Student: The target is a DUF3859 domain-containing protein from a mine drainage metagenome, possibly just one domain of it: MKRRTCLTMIAMFPWVGASAIENDGARNVDMRGIGLVIVHELAEGAANKEGLQGITETGAQLFASSILNPKNRATGTYAGATIPRLVRVTWREDTTPGDRWTTGKVMGDYTVQVLSRIPREAFDLARAGRKRFLVLTFRIRDDGVDFGWMVRLQDSVPFVALMKGGDL

The starting design is this minibinder: MQLYVDLENVDQTDEELEIIAENMAKLLVREFGINLEGKDIAGALEQLPDGNILFTLFVRPKDPDDKTRHAYEMVFSKAELKDYL

Predicted structure:
């Protein structure tokens, strides 16, 4: 289980508390009033990953790491973003001396279902109150990707999960 | 780079911590393949409950209408701080 929380990173620095109010005409789910947070991290015990990226069904790079290891982690916060239906997570080895995104042998290639795994109630809850985040976490294993979702308050200290689910 | 510091019982001066943070930021730019074109950055050095140091690199677009925000973090030991001077 992981010891570090996102709360310190997001709550302690004013530029990460983005407003979630947005009219976007989303094709799948109305994200107006919902802030989206994307987290990726290495699972405990997994080997370092090179050239790691998550690509949505539209070809957008949702997250990336040239090197993902037990000590590092990344979070992206978006207003008015469309929730991906799926994310294809790939990583490589032997990416030196070339571009880590296109060189080296592919060592992992896993498709994560996202939209279908988040219950409607989570979106309703994220929209129902004062500024809230829908947090999607991709935890990278050697033999797969664990996906978790959570609805939390944008500014709570301590971090308060209102609802959560998925593999985490 | 703007730097937030919340550390206890460290040997480094404020000036040294700024240098350390700039070098840690360069490391994270490399580790995550961050494109800084059109972006502003800020850093934070914070003490974790176990005594380790959390460095966070915050990246946001210069365009004020783009509300995208990224945070990239890495954990260091107190003993490692001097290696980034």
């Amino acid at each position: 289980m992981k010891r570090r929380t996102c709360l310190t990173m997001i709550a302690m620095f004013p530029w990460v508390g983005a407003s979630a109010i947005e009219n976007d005409g989303a094709r799948n789910v109305d994200m107006r009033g919902i802030g989206l947070v994307i987290v990726h991290e290495l699972a405990e015990g997994a080997a370092n990953k090179e050239g790691l990226q998550g690509i949505t069904e539209t070809g957008a790079q949702l997250f990336a790491s040239s090197i993902l290891n037990p000590k590092n982690r990344a979070t992206g916060t978006y207003a008015g973003a469309t929730i991906p239906r799926l994310v294809r997570v790939t990583w490589r080895e032997d990416t030196t001396p070339g571009d880590r995104w296109t060189t080296g042998k592919v060592m992992g290639d896993y498709t994560v279902q996202v939209l279908s795994r988040i219950p409607r109630e989570a979106f309703d809850l994220a929209r129902a109150g004062r500024k809230r985040f829908l947090v999607l976490t991709f935890r990278i294993r050697d033999d797969g990707v664990d996906f978790g979702w959570m609805v939390r308050l944008q500014d709570s200290v301590p971090f308060v999960a209102l609802m959560k689910g998925g593999d985490l | 780079m703007q730097l937030y510091v919340d550390l206890e019982n460290v040997d480094q001066t404020d000036e040294e911590l700024e240098i350390i943070a700039e070098n840690m930021a360069k490391l994270l730019v490399r580790e995550f393949g961050i494109n800084l074109e059109g972006k502003d950055i800020a850093g934070a050095l914070e003490q974790l409950p176990d005594g380790n140091i959390l460095f966070t690199l915050f990246v946001r677009p210069k365009d004020p209408d783009d509300k995208t925000r990224h945070a990239y973090e890495m954990v260091f030991s107190k003993a490692e701080l001097k290696d980034y001077l």

Where do they meet?

Tutor: The binder's fourth strand, Arg69 to Val75, pairs through backbone hydrogen bonds with target residues Lys71 to Thr77. The end of its first helix meets target Ser66, Ile67 and Asn72, and its Phe32 rests against the neighboring strands. Every structure and outcome here is a computed prediction, with nothing measured.

Student: Edits are numbered on the binder, and each trial is compared with the working design, the best so far. What does Ala44 to Gln do?

Tutor: The predicted effect is neutral, so the starting design stays. Neither side chain, on the second strand, keeps a steady contact with the target. The pose shifts, and binder Gly33 loses its hydrogen bond to target Ser66 at no evident cost.

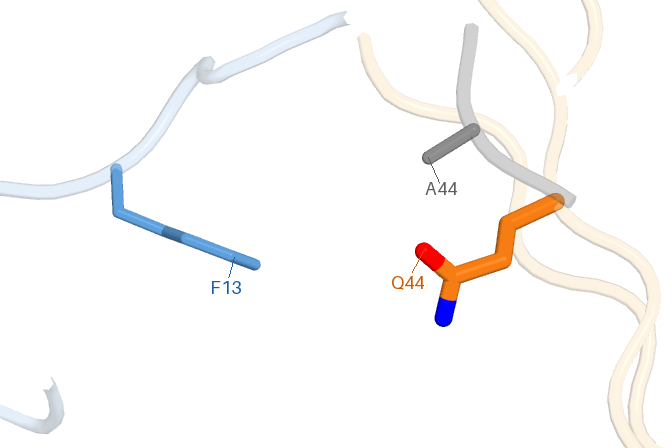
Ala44 to Gln with target Phe13, showing the old side chain in gray, the new in orange and target residues in blue. Only one of the repeated predictions is pictured each time, with dashes for its possible hydrogen bonds; only those that persist from model to model count as bonds in the text.

Student: What about Glu31 to Asn with Met74 to Tyr?

Tutor: The pair is expected to reduce affinity and is dropped. Asn31 keeps the backbone bonds to target Ser66 and Ile67 but loses the hydrogen bond to Asn72, perhaps being too short. Tyr74 still lies against target Lys71 but also loses Asn72. Either edit could be responsible.

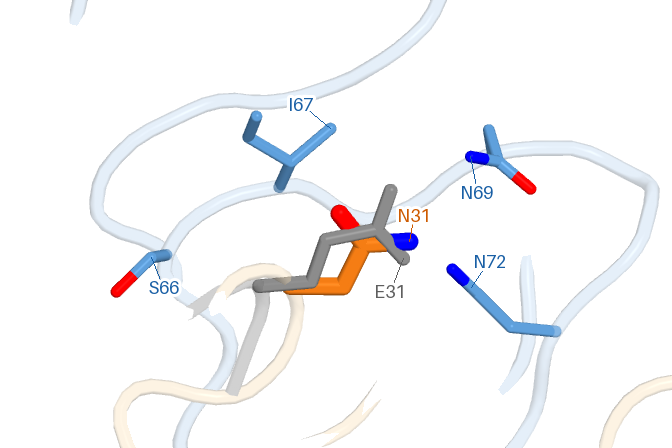
Glu31 to Asn with target Ser66, Ile67, Asn69 and Asn72.

Student: And Ile41 to Ala with Glu73 to Arg?

Tutor: That variant scores far below the working design, and no reliable complex is predicted. Binder Glu73 forms a salt bridge with target Arg73, so arginine may replace attraction with repulsion. Ile41 has no lasting target contact, but shrinking it could loosen the binder's fold.

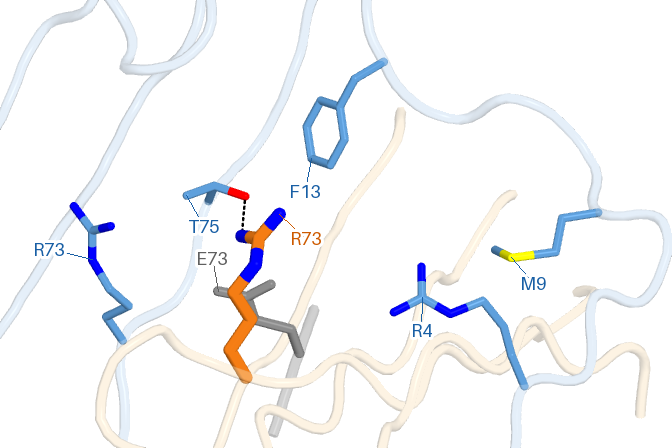
Glu73 to Arg with target Arg4, Met9, Phe13, Arg73 and Thr75.

Student: How do Thr68 to Gln and Arg69 to Val fare together?

Tutor: Their predicted effect is negative, so neither is kept. Gln68, in the loop before the pairing strand, still touches target Tyr78, and Val69 retains the backbone pairing with target Thr77. Binder Lys67 gains target Ala79, while binder Phe32 loses target His40, which may matter more.

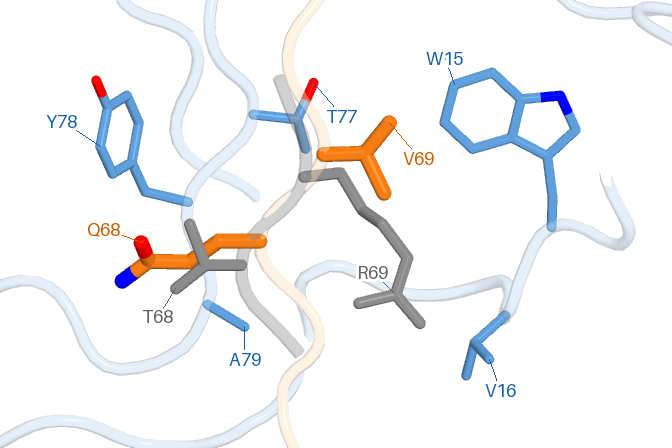
Thr68 to Gln and Arg69 to Val with target Thr77, Tyr78 and Ala79.

Student: What happens with Glu73 to Tyr?

Tutor: It is expected to be a weaker binder and is set aside. The pose is different: Tyr73 lies against target His40, Phe63 and Ala74 to Gly76, and its backbone pairs with Thr75 instead of Arg73. These new contacts apparently cannot make up for the lost salt bridge and original strand alignment.

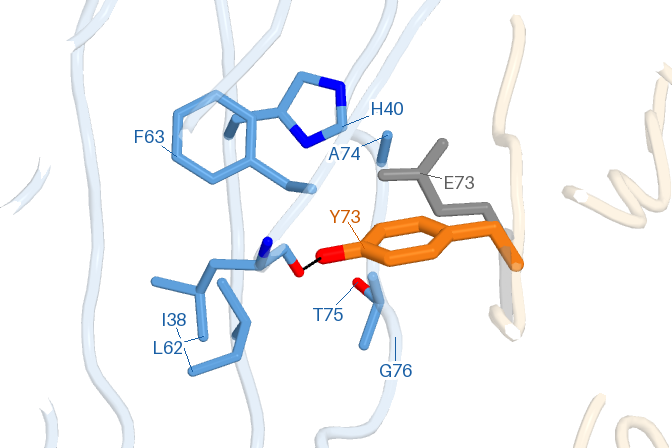
Glu73 to Tyr with target His40, Phe63, Ala74, Thr75 and Gly76.

Student: What does Gly33 to Asp do?

Tutor: It is expected to enhance affinity, and Asp33 joins the working design. In the loop after the first helix, glycine's backbone bond to target Ser66 gives way to faint contact with Ser66 and Trp101 as the pose shifts. Those contacts do not explain the gain.

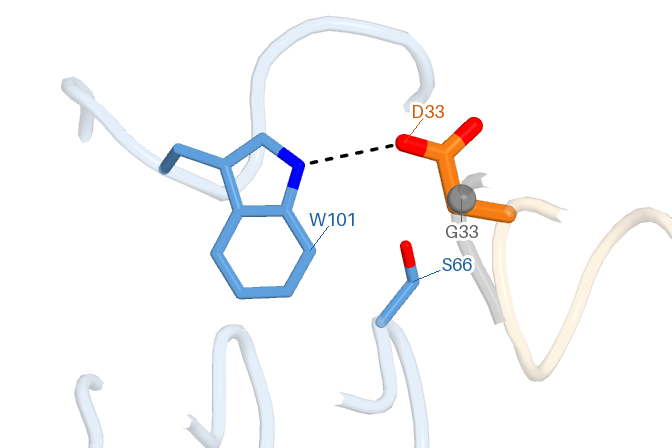
Gly33 to Asp with target Ser66 and Trp101.

Student: And Thr68 to Asn?

Tutor: It scores above the working design and is carried forward with Asp33. Both side chains rest on target Tyr78, though the pose moves. Asparagine often suits tight turns, so it may help the loop lead into the pairing strand.

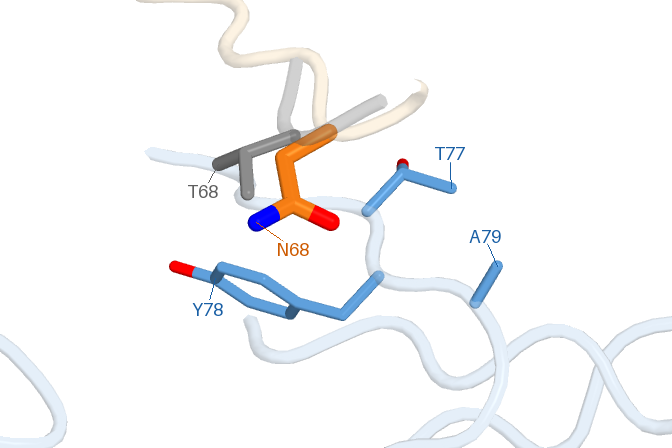
Thr68 to Asn with target Thr77, Tyr78 and Ala79.

Student: What about Ala71 to Ile?

Tutor: Predicted affinity is about the same, so Ala71 stays. Isoleucine preserves the backbone pairing with target Thr75 and adds packing against it. The extra bulk seems to fit without paying off.

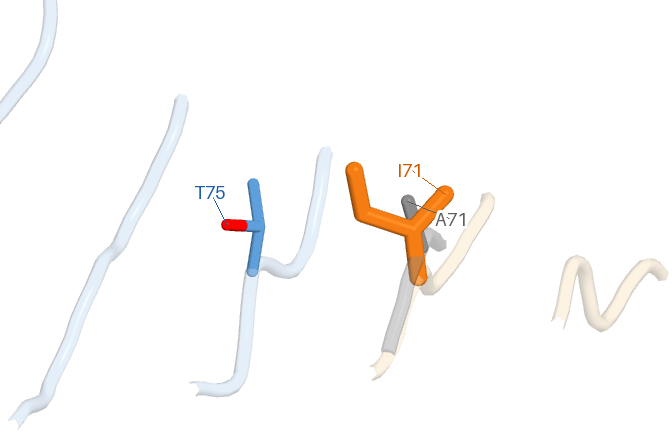
Ala71 to Ile with target Thr75.

Student: And Phe32 to Tyr with Ala71 to Leu?

Tutor: The predicted effect is strongly negative, with no trustworthy pose, and both are dropped. Binder Phe32 nestles among target His40, Ser65, Leu68, Asn72, Arg73 and Ala74, where an added hydroxyl may not fit. Position 71 tolerates isoleucine, which points toward Tyr32, but leucine has a different shape and could contribute.

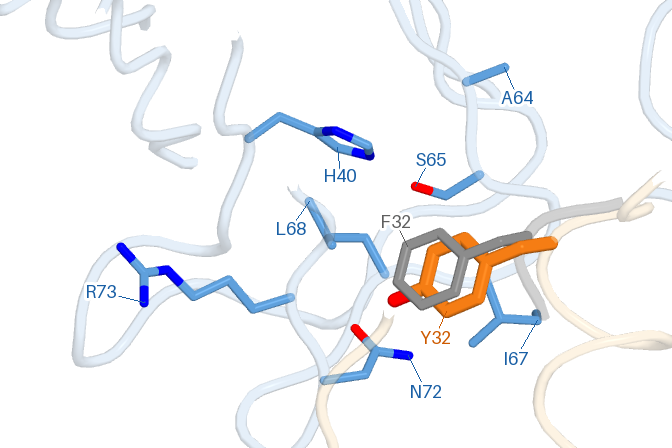
Phe32 to Tyr with target His40, Ser65, Leu68, Asn72 and Arg73.

Student: How does Glu80 to Leu fare?

Tutor: It is expected to be a much weaker binder, so Glu80 remains. From the second helix, glutamate forms a salt bridge with target Lys71, whereas leucine finds no stable contact and the pose shifts. Losing negative charge near that lysine may be part of the cost.

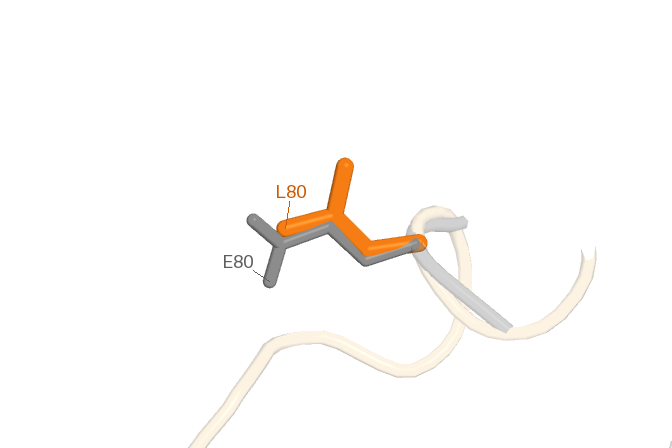
Glu80 to Leu on the binder.

Student: What about Asn68 to Phe?

Tutor: It scores far below the working design and is discarded. Phe68 still meets target Tyr78, but the pose shifts and binder His70 loses both its packing and its hydrogen bond with that tyrosine. The large ring may crowd out its neighbor.

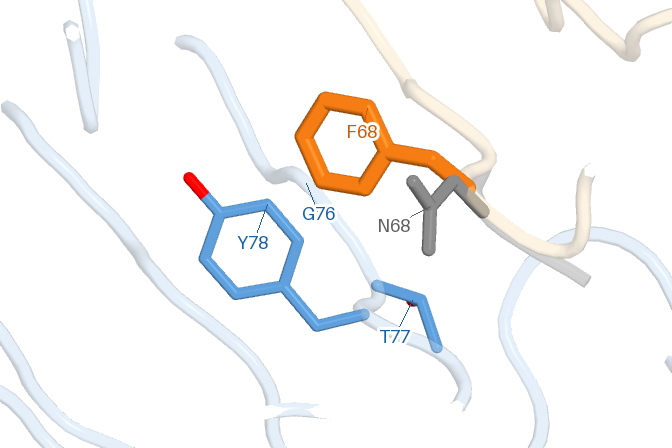
Asn68 to Phe with target Gly76, Thr77 and Tyr78.

Student: And Glu73 to Tyr with Met74 to Asp?

Tutor: They are expected to reduce affinity sharply, leaving no dependable pose, and neither is kept. Tyr73 again removes the charge partner of target Arg73. Met74 only grazes target Lys71 and Asn72 in the working design, but aspartate generally favors strands poorly and may add to the harm.

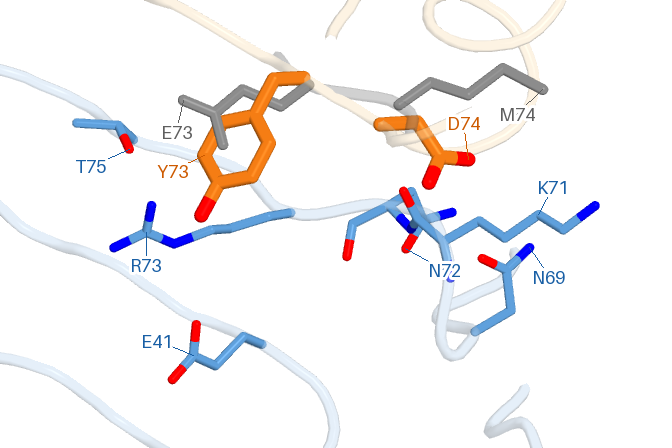
Glu73 to Tyr and Met74 to Asp with target Lys71, Asn72, Arg73 and Thr75.

Student: What does Leu28 to Ile do?

Tutor: The predicted effect is heavily negative, with no convincing complex, so Leu28 stays. It only brushes target Asn72, which hardly explains so large a loss. Isoleucine branches close to the backbone and might disturb the helix that positions binder Glu31 and Phe32.

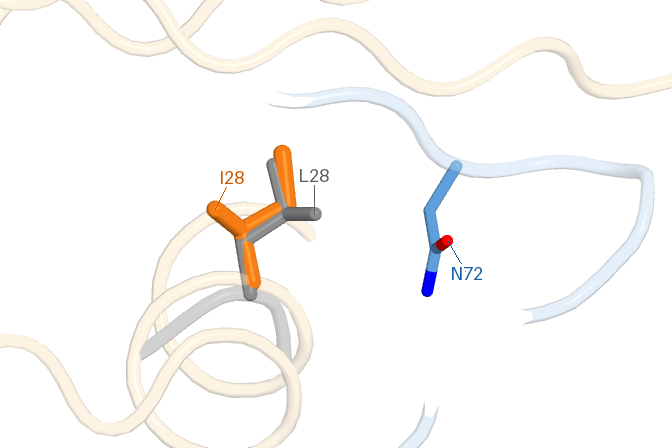
Leu28 to Ile with target Asn72.

Student: What about Phe32 to Asn?

Tutor: That is expected to be a far weaker binder, again without a reliable pose, and is dropped. A small polar side chain probably cannot fill the space the ring occupies between target His40, Ser65 and Asn72 to Ala74. Here the loss traces to position 32 alone.

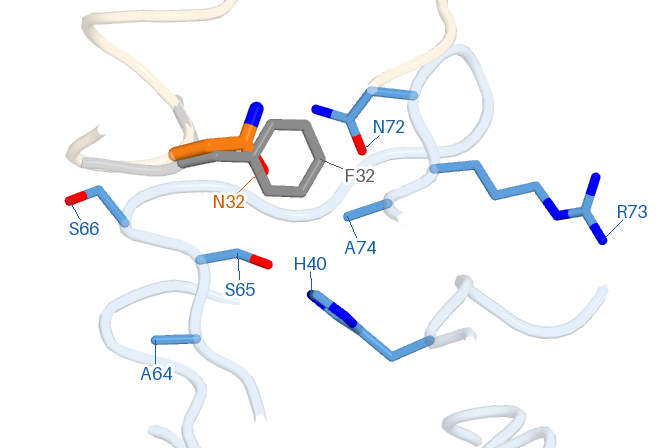
Phe32 to Asn with target His40, Ser65, Asn72, Arg73 and Ala74.

Student: And Arg60 to Lys with Met74 to Gln?

Tutor: The pair is expected to enhance affinity, and both enter the working design. Position 60, on the third strand, has no steady target contact either way. Gln74 settles more fully against target Lys71 and Asn72, a polar surface that may suit its long, neutral amide.

As the pose shifts, binder Asp33 gains a salt bridge to target Arg100, Arg30 a backbone bond to target Ser66, and Val75 packing against target Lys71. Binder Glu80 loses its salt bridge, so that bridge appears dispensable in this pose. Neither edit can take sole credit.

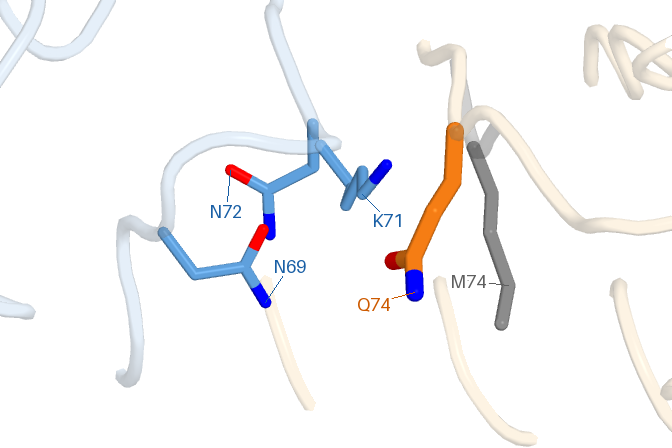
Met74 to Gln with target Asn69, Lys71 and Asn72.

Student: What about Asp14 to Met?

Tutor: It scores about level with the working design and is not kept. The pose shifts, but this position early in the first helix has no persistent target contact with either side chain.

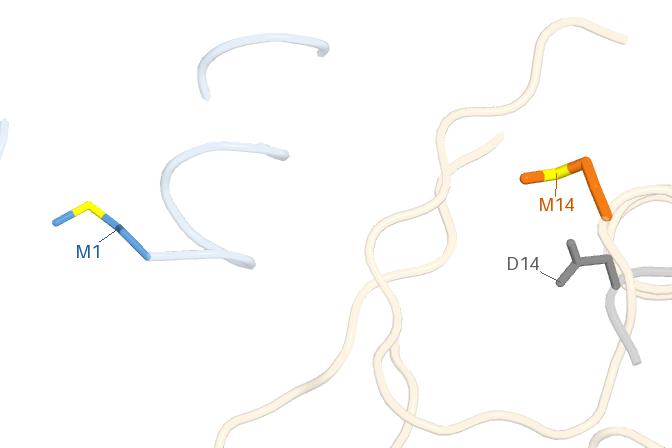
Asp14 to Met with target Met1.

Student: Which design is best overall?

Tutor: The one combining Gly33 to Asp, Thr68 to Asn, Arg60 to Lys and Met74 to Gln. It scores far above the start, and its interface is predicted with confidence: MQLYVDLENVDQTDEELEIIAENMAKLLVREFDINLEGKDIAGALEQLPDGNILFTLFVKPKDPDDKNRHAYEQVFSKAELKDYL

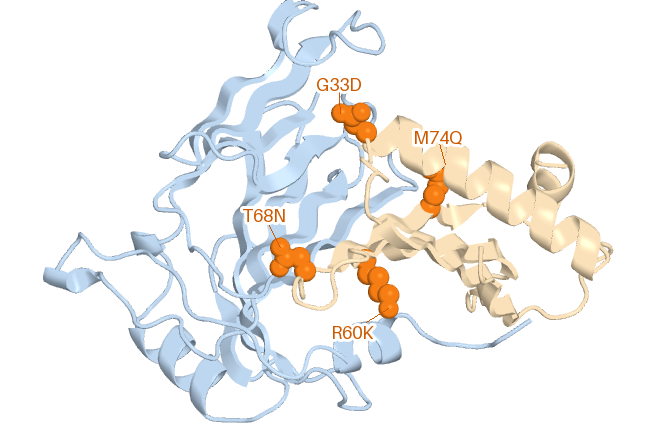
The final complex, with the target pale blue, the binder pale orange and side chains that differ from the start as orange spheres.

Student: So what does this target want from a binder?

Tutor: The predictions favor a strand, binder positions 69 to 75, paired along target Lys71 to Thr77. On it they favor acidic Glu73 opposite target Arg73, His70 against target Tyr78, and Gln74, seen only together with Lys60, beside target Lys71 and Asn72. Small, polar Asn68 suits the preceding loop, while position 71 takes alanine or isoleucine.

From the first helix and its loop, they favor Phe32's ring near target His40 and Ala74, Glu31 bonding to target Asn72, and acidic Asp33 near target Arg100. Leu28 and Glu80 are worth keeping even with little direct contact. The predictions argue against asparagine at 32, tyrosine at 73, phenylalanine at 68, isoleucine at 28 and leucine at 80. Tyrosine at 32 and arginine at 73 are also suspect, though each appears only alongside another edit.